The target is a putative pre-16S rRNA nuclease from Anaeromyxobacter sp., possibly a single domain of it.

Target sequence: MRYLGLDLGRARIGLALADDVLRTARPLSVVRHRTREADLASIAATLREWEVGTAVVGLPLNMDGSEGASARYARAFAEELARATGVPVELFDERLSTFEAESRLREQGFSARELRGRVDAEAAAVILQGWLDGRHA

We start from a 68-residue minibinder: QEFTVEQAERAEDPLAFYRELKAEIESGPYSPKARSALAYYDEHVAAGGLTPEQLRAVAKRLVELMQQ

The site on the target mixes hydrophobic and charged side chains. Strands supply Arg2, Leu17, Asp19 and Arg26, a helix supplies Glu49 and Trp50, and loops supply Met1, Asp20, Val21, Leu22, Thr24 and Glu51. The binder faces them with its third and fourth helices.

Every structure and outcome here comes from computation, and none from measurement. We compare each mutant with the incumbent, the best design so far.

## Arg61Ile

Problem: Does Arg61Ile, in helix 4, make a better binder than the starting design?

Solution: No, it is predicted to make a far poorer one. The binder's Arg61 forms a salt bridge with target Asp20 and rests against Val21. With isoleucine, the binder cannot be placed reliably on the target. A short, uncharged side chain cannot make that bridge, which is the likely cause. We keep arginine.

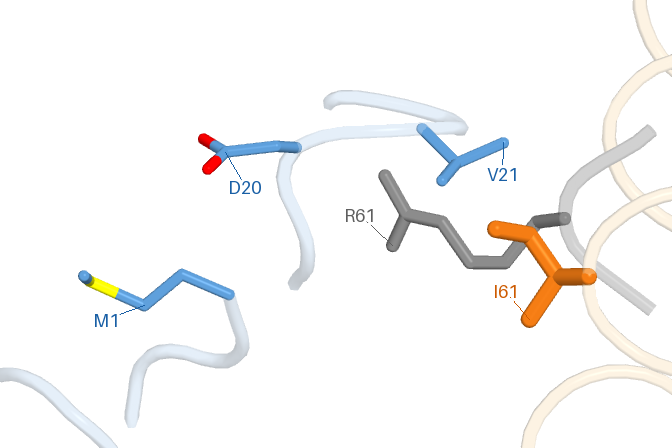
Arg61Ile is shown with the old side chain in gray, the new one in orange, and target Met1, Asp20 and Val21 in blue. Only one of the repeated predictions is pictured each time, with dashes for its possible hydrogen bonds; the text counts only contacts that most of the models share.

## Leu50Ala

Problem: Can Leu50Ala, in a binder loop, be regarded as beneficial for engaging the target?

Solution: No, it is predicted to be detrimental. The leucine only grazes target Leu22, and alanine makes no consistent contact. So small a loss hardly explains the result, though leucine may also support the binder's own fold. Leucine stays.

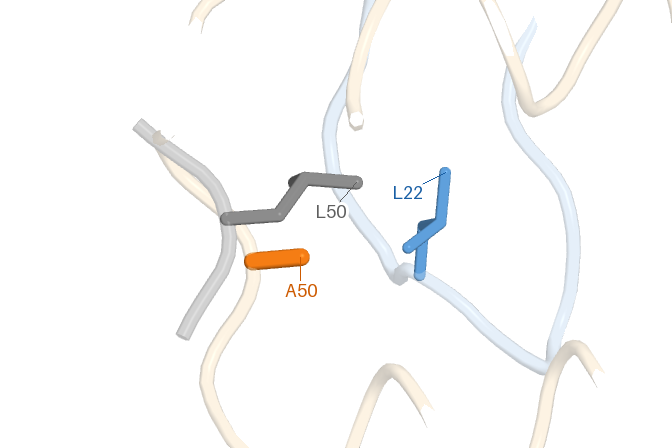
The binder's Leu50Ala substitution appears beside target Leu22.

## Arg61Trp

Problem: How does Arg61Trp alter the way the binder recognises the target?

Solution: Predicted recognition worsens greatly. Where arginine engages target Asp20 and Val21, tryptophan leaves no trustworthy bound arrangement. Since large and small hydrophobic replacements both fail, we infer that the positive charge matters, and we retain it.

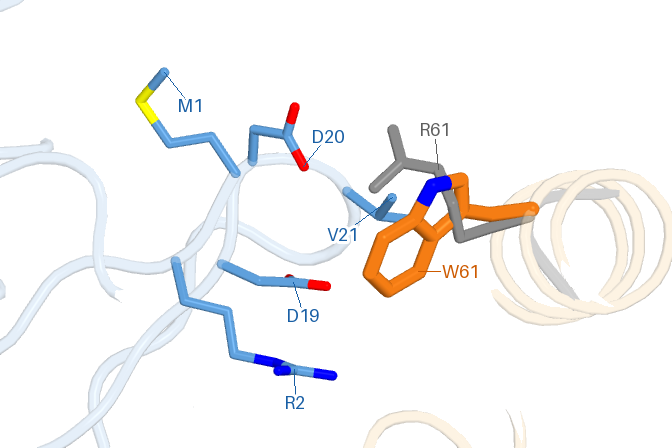
Arg61Trp is laid onto the incumbent's pose, near target Asp19, Asp20 and Val21.

## Tyr40Ala

Problem: Turning to helix 3, is the Tyr40Ala mutant a better binder than the incumbent?

Solution: No, its computed binding is much poorer. The binder's Tyr40 lies against target Leu17, Ala18, Asp19 and Arg26, and hydrogen-bonds to the backbone of Asp19 and Thr24. Alanine merely brushes target Arg26 and Trp50, apparently too short to engage this patch. The incumbent stands.

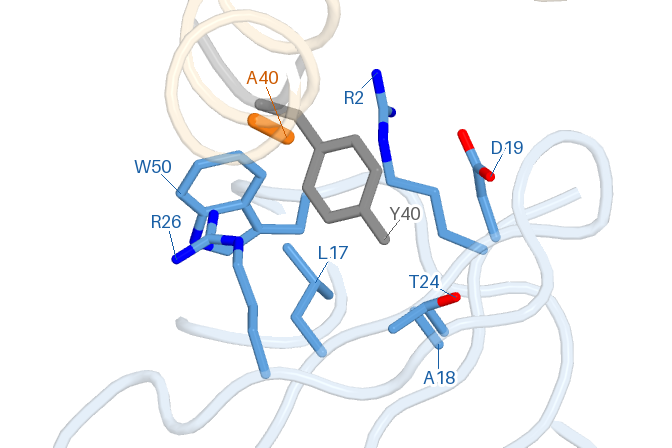
Tyr40Ala is shown among target Leu17, Ala18, Asp19, Thr24, Arg26 and Trp50.

## Ala57Tyr

Problem: Does Ala57Tyr, in helix 4, benefit engagement of the target?

Solution: No, the modelled effect is harmful. Alanine just reaches target Val21, whereas tyrosine hydrogen-bonds to Asp19 and presses against Asp19, Val21 and Leu22. But the binder shifts. Its Lys33 moves from target Glu51 to Glu49, and its Ala37 meets target Trp50. Its Tyr40 leaves target Ala18 and trades a backbone hydrogen bond at Asp19 for one at Leu17. Accommodating the ring probably costs more than the new contacts repay, so we keep alanine.

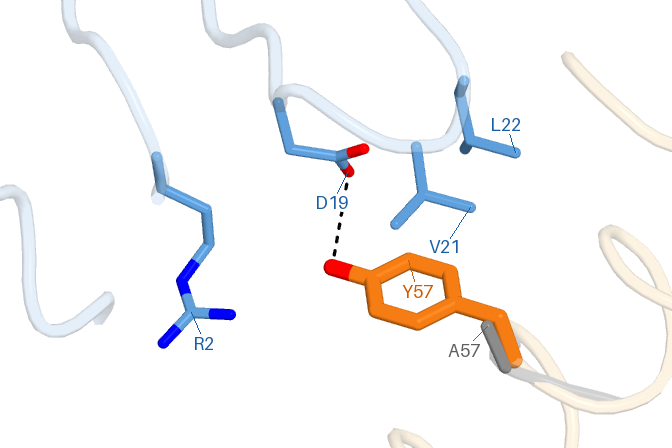
Ala57Tyr is shown near target Asp19, Val21 and Leu22, with the old binder laid onto the new pose.

## Tyr40Phe

Problem: What does Tyr40Phe do to recognition of the target?

Solution: Predicted recognition is essentially unchanged. Phenylalanine gives up the hydrogen bonds to the target backbone and the contact with Arg26, but still covers Leu17, Ala18 and Asp19, and adds target Trp50. The hydroxyl seems dispensable while the ring remains. A tie leaves the incumbent in place.

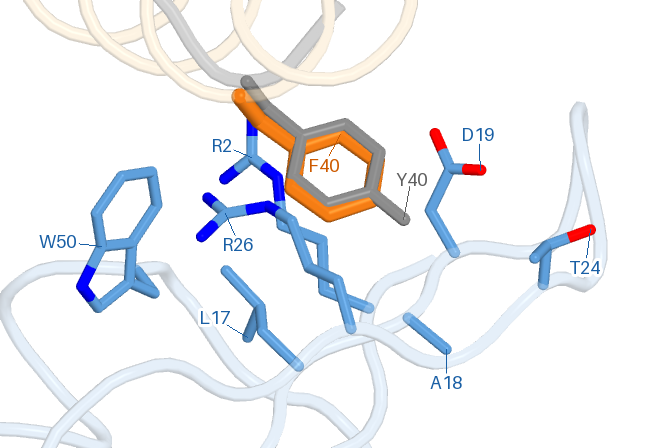
Tyr40Phe appears with target Leu17, Ala18, Asp19, Thr24, Arg26 and Trp50.

## Ala57Ser

Problem: Would you rank the Ala57Ser mutant above the incumbent?

Solution: No, they are predicted to be on par. Serine, like alanine, only skims target Val21. Together with the tyrosine result, this suggests that small size matters more than polarity here. Alanine stays.

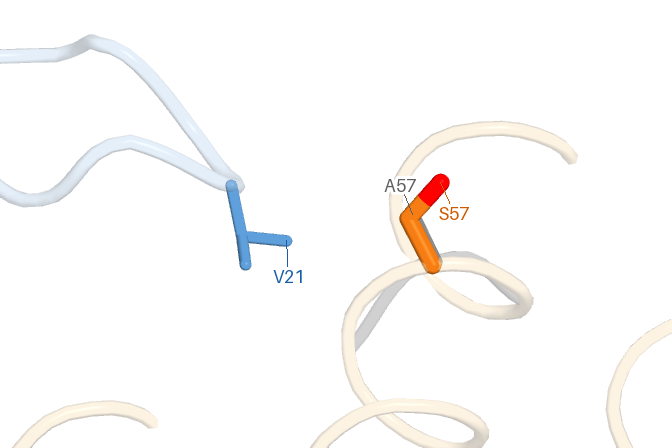
Ala57Ser is drawn next to target Val21.

## Ser36Asn

Problem: Can we call Ser36Asn, in helix 3, beneficial?

Solution: No, it is computed to be inconsequential. Asparagine preserves serine's hydrogen bond to target Arg2 and adds another to the backbone of Glu49. Polar groups give up water to form such bonds, which may cancel the gain. We keep serine.

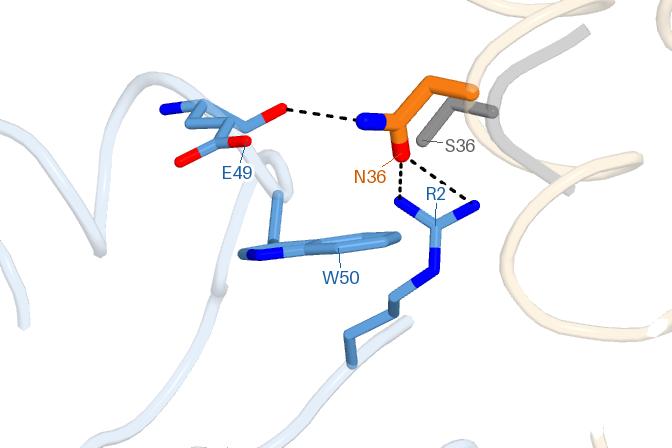
Ser36Asn is shown with target Arg2, Glu49 and Trp50.

## Tyr40Asp

Problem: How does recognition respond to Tyr40Asp?

Solution: Predicted recognition improves. Aspartate abandons the ring's broad packing and the backbone hydrogen bonds, but forms a salt bridge with target Arg26 and contacts Trp50. Meanwhile, binder Glu43 settles against target Arg26, and binder Tyr41 loses touch with target Val21. The new carboxylate lies near the like charge of target Asp19, yet the bridge apparently outweighs that repulsion. This mutant becomes the incumbent.

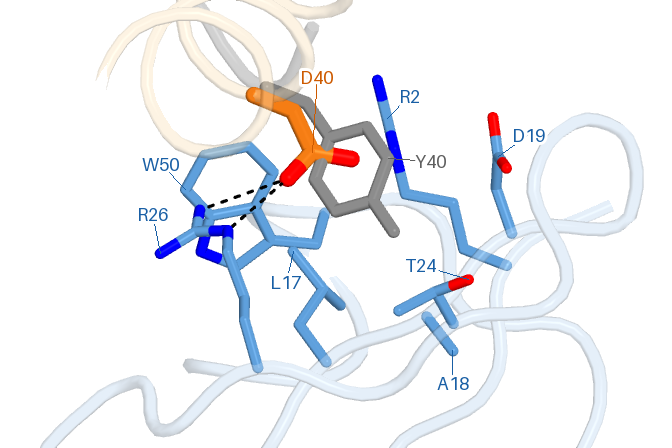
Tyr40Asp is shown among target Leu17, Asp19, Arg26 and Trp50.

## Glu43Ala

Problem: With Asp40 in place, does Glu43Ala in helix 3 give a better binder?

Solution: No, the two are about level in predicted binding. In this incumbent, Glu43 simply leans on target Arg26, and alanine does so too. Its charge may be unnecessary now that binder Asp40 pairs with that arginine. Glutamate remains.

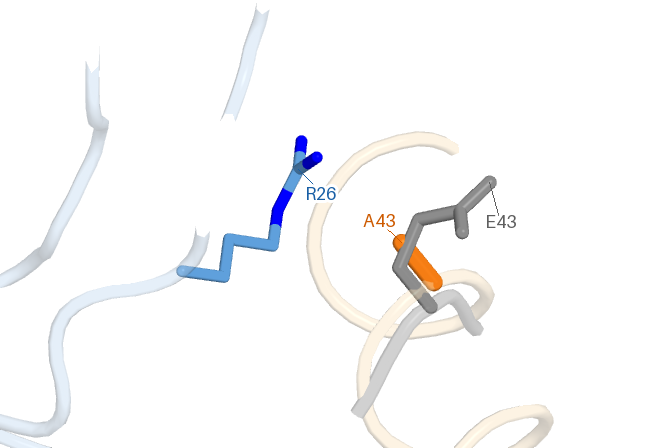
Glu43Ala appears beside target Arg26.

## Lys33Ser

Problem: Is Lys33Ser, in helix 3, beneficial for engagement?

Solution: Yes, it is predicted to help. Lysine lies along target Glu51 and forms a salt bridge with it, while serine makes a hydrogen bond to the same residue. Binder Asp40 also gains contact with target Leu17. Perhaps the shorter side chain lets the helix seat better. We carry Ser33 forward with Asp40.

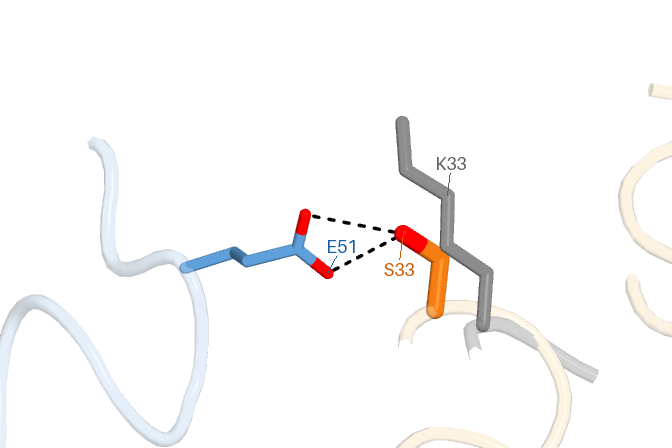
Lys33Ser is drawn with target Glu51.

## Asp40Leu

Problem: How does Asp40Leu change recognition of the target?

Solution: Modelled recognition worsens. Leucine sits against target Leu17 and Asp19, but loses the Arg26 salt bridge and the Trp50 contact. Binder Glu43 also leaves target Arg26, although the backbone of binder Ser33 gains a hydrogen bond to target Arg2. Relieving the charge repulsion seems not to repay losing hold of the arginine at the bridge. Aspartate stays.

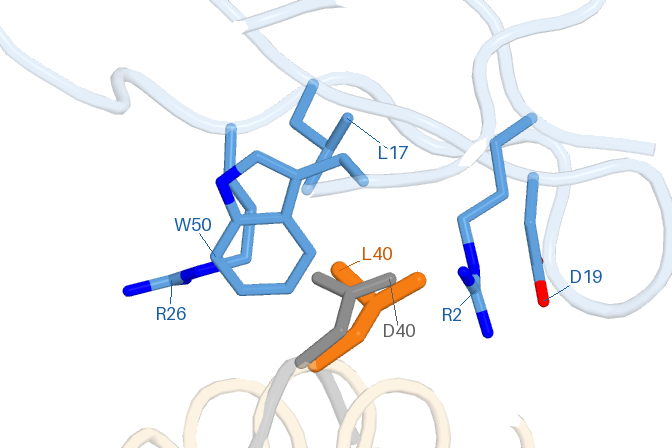
Asp40Leu is shown among target Arg2, Leu17, Asp19, Arg26 and Trp50.

## Ser36Asn in a new background

Problem: Now that the binder carries Ser33 and Asp40, does Ser36Asn make it better?

Solution: No, the prediction is again a tie. This time asparagine drops serine's hydrogen bond to target Arg2, bonding instead to the Glu49 backbone and resting on Trp50. The exchange appears even, and the incumbent stands.

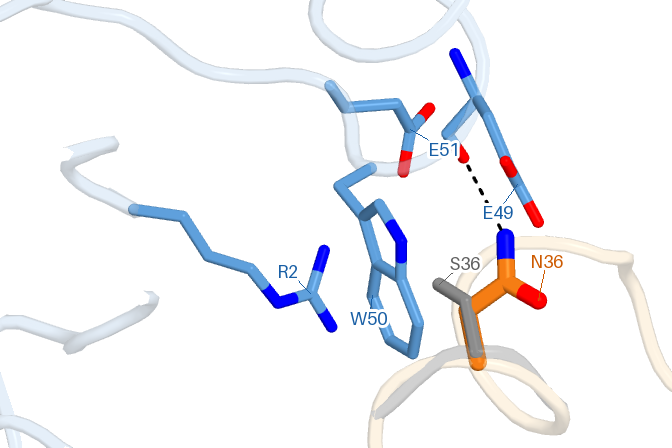
Ser36Asn appears with target Arg2, Glu49, Trp50 and Glu51.

## Ser36Glu

Problem: Can Ser36Glu be counted as beneficial?

Solution: No, it is predicted to be severely detrimental. Serine hydrogen-bonds to target Arg2, but the glutamate mutant has no dependable placement, so we cannot read its contacts. Repulsion from the nearby target Glu49 and Glu51 is a plausible cause. We discard the substitution.

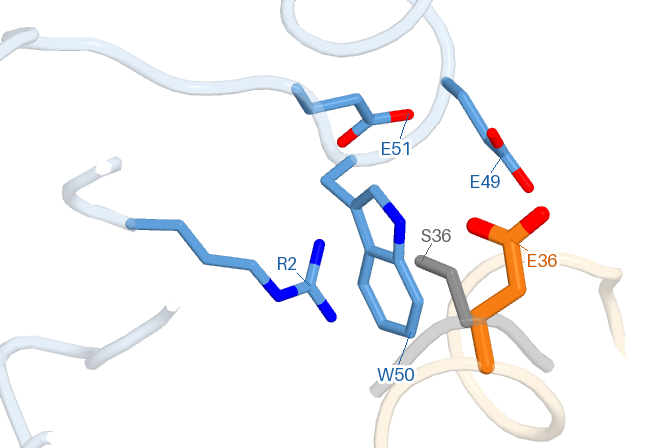
Ser36Glu is shown near target Arg2, Glu49, Trp50 and Glu51.

## Tyr41Phe

Problem: What happens to recognition with Tyr41Phe, in helix 3?

Solution: Computed recognition worsens sharply. The binder's Tyr41 contacts target Asp19 and Leu22 and hydrogen-bonds to Asp19. Phenylalanine keeps the packing and even adds target Val21, but cannot form the bond. We infer that the target's carboxylate needs a polar partner when a ring covers it. Notice that the same substitution makes little difference at binder position 40. We keep Tyr41.

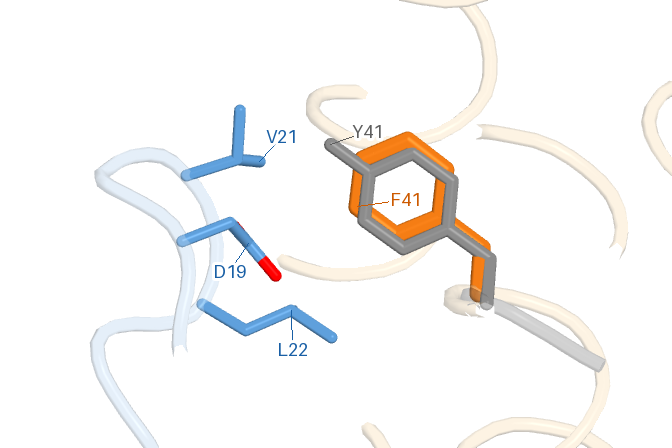
Tyr41Phe is drawn with target Asp19, Val21 and Leu22.

## Ser36Ile

Problem: Is the Ser36Ile mutant a better binder than the incumbent?

Solution: Yes, it is predicted to be the better binder. Isoleucine surrenders the hydrogen bond to target Arg2 and nestles against Trp50 and Glu51. A nonpolar side chain probably suits the tryptophan's ring better than serine, asparagine or glutamate does. Ile36 joins Ser33 and Asp40 in the incumbent.

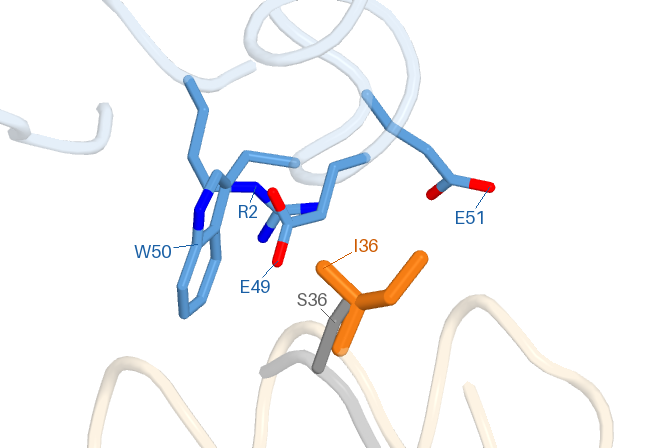
Ser36Ile appears among target Arg2, Glu49, Trp50 and Glu51.

## Leu50Asp

Problem: Back in the binder's loop, does Leu50Asp benefit engagement?

Solution: No, its expected effect is detrimental. In this incumbent, Leu50 rests against target Leu22, which aspartate scarcely reaches. Binder Tyr41 regains contact with target Val21, but that does not compensate. As alanine also does worse, this position seems to need hydrophobic bulk. Leucine stays.

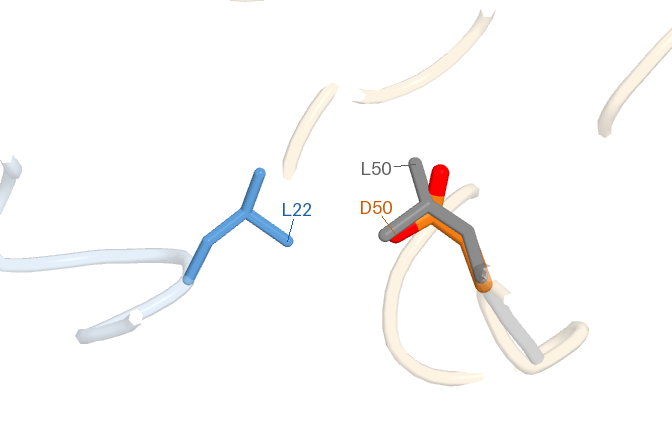
The binder's Leu50Asp substitution is shown beside target Leu22.

## What this target wants

The best design combines Lys33Ser, Ser36Ile and Tyr40Asp. It is predicted to bind far better than the starting design, and its interface is modelled with confidence.

Final sequence: QEFTVEQAERAEDPLAFYRELKAEIESGPYSPSARIALADYDEHVAAGGLTPEQLRAVAKRLVELMQQ

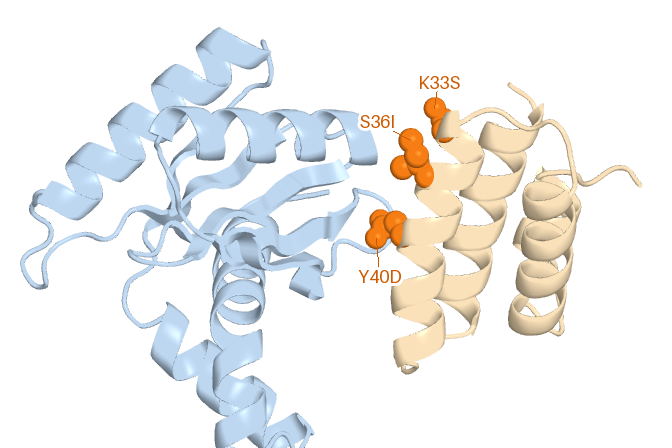
The final complex shows the target in pale blue and the binder in pale orange, with the substituted side chains Ser33, Ile36 and Asp40 as orange spheres.

The predictions favor a binder that gives the target's charged residues specific partners. Binder position 41 needs tyrosine's hydroxyl for target Asp19, and position 61 needs arginine for target Asp20. At binder position 40, an aspartate paired with target Arg26 does best, ahead of aromatic rings or leucine. At position 33, serine is preferred to lysine opposite target Glu51.

They also favor covering the target's hydrophobic side chains. Binder Ile36, alongside Ala39, lies on target Trp50. Binder Leu50 joins His44, Gln54 and Val58 around target Leu22, although those three and Ala39 are untested. Binder position 43 tolerates alanine once Asp40 is present, and position 57 accepts alanine or serine.

The predictions argue most strongly against hydrophobic replacements for binder Arg61, removal of the Tyr41 hydroxyl, alanine at position 40 and glutamate at position 36. They also disfavor a bulky ring at binder position 57 and a small or acidic side chain in place of binder Leu50.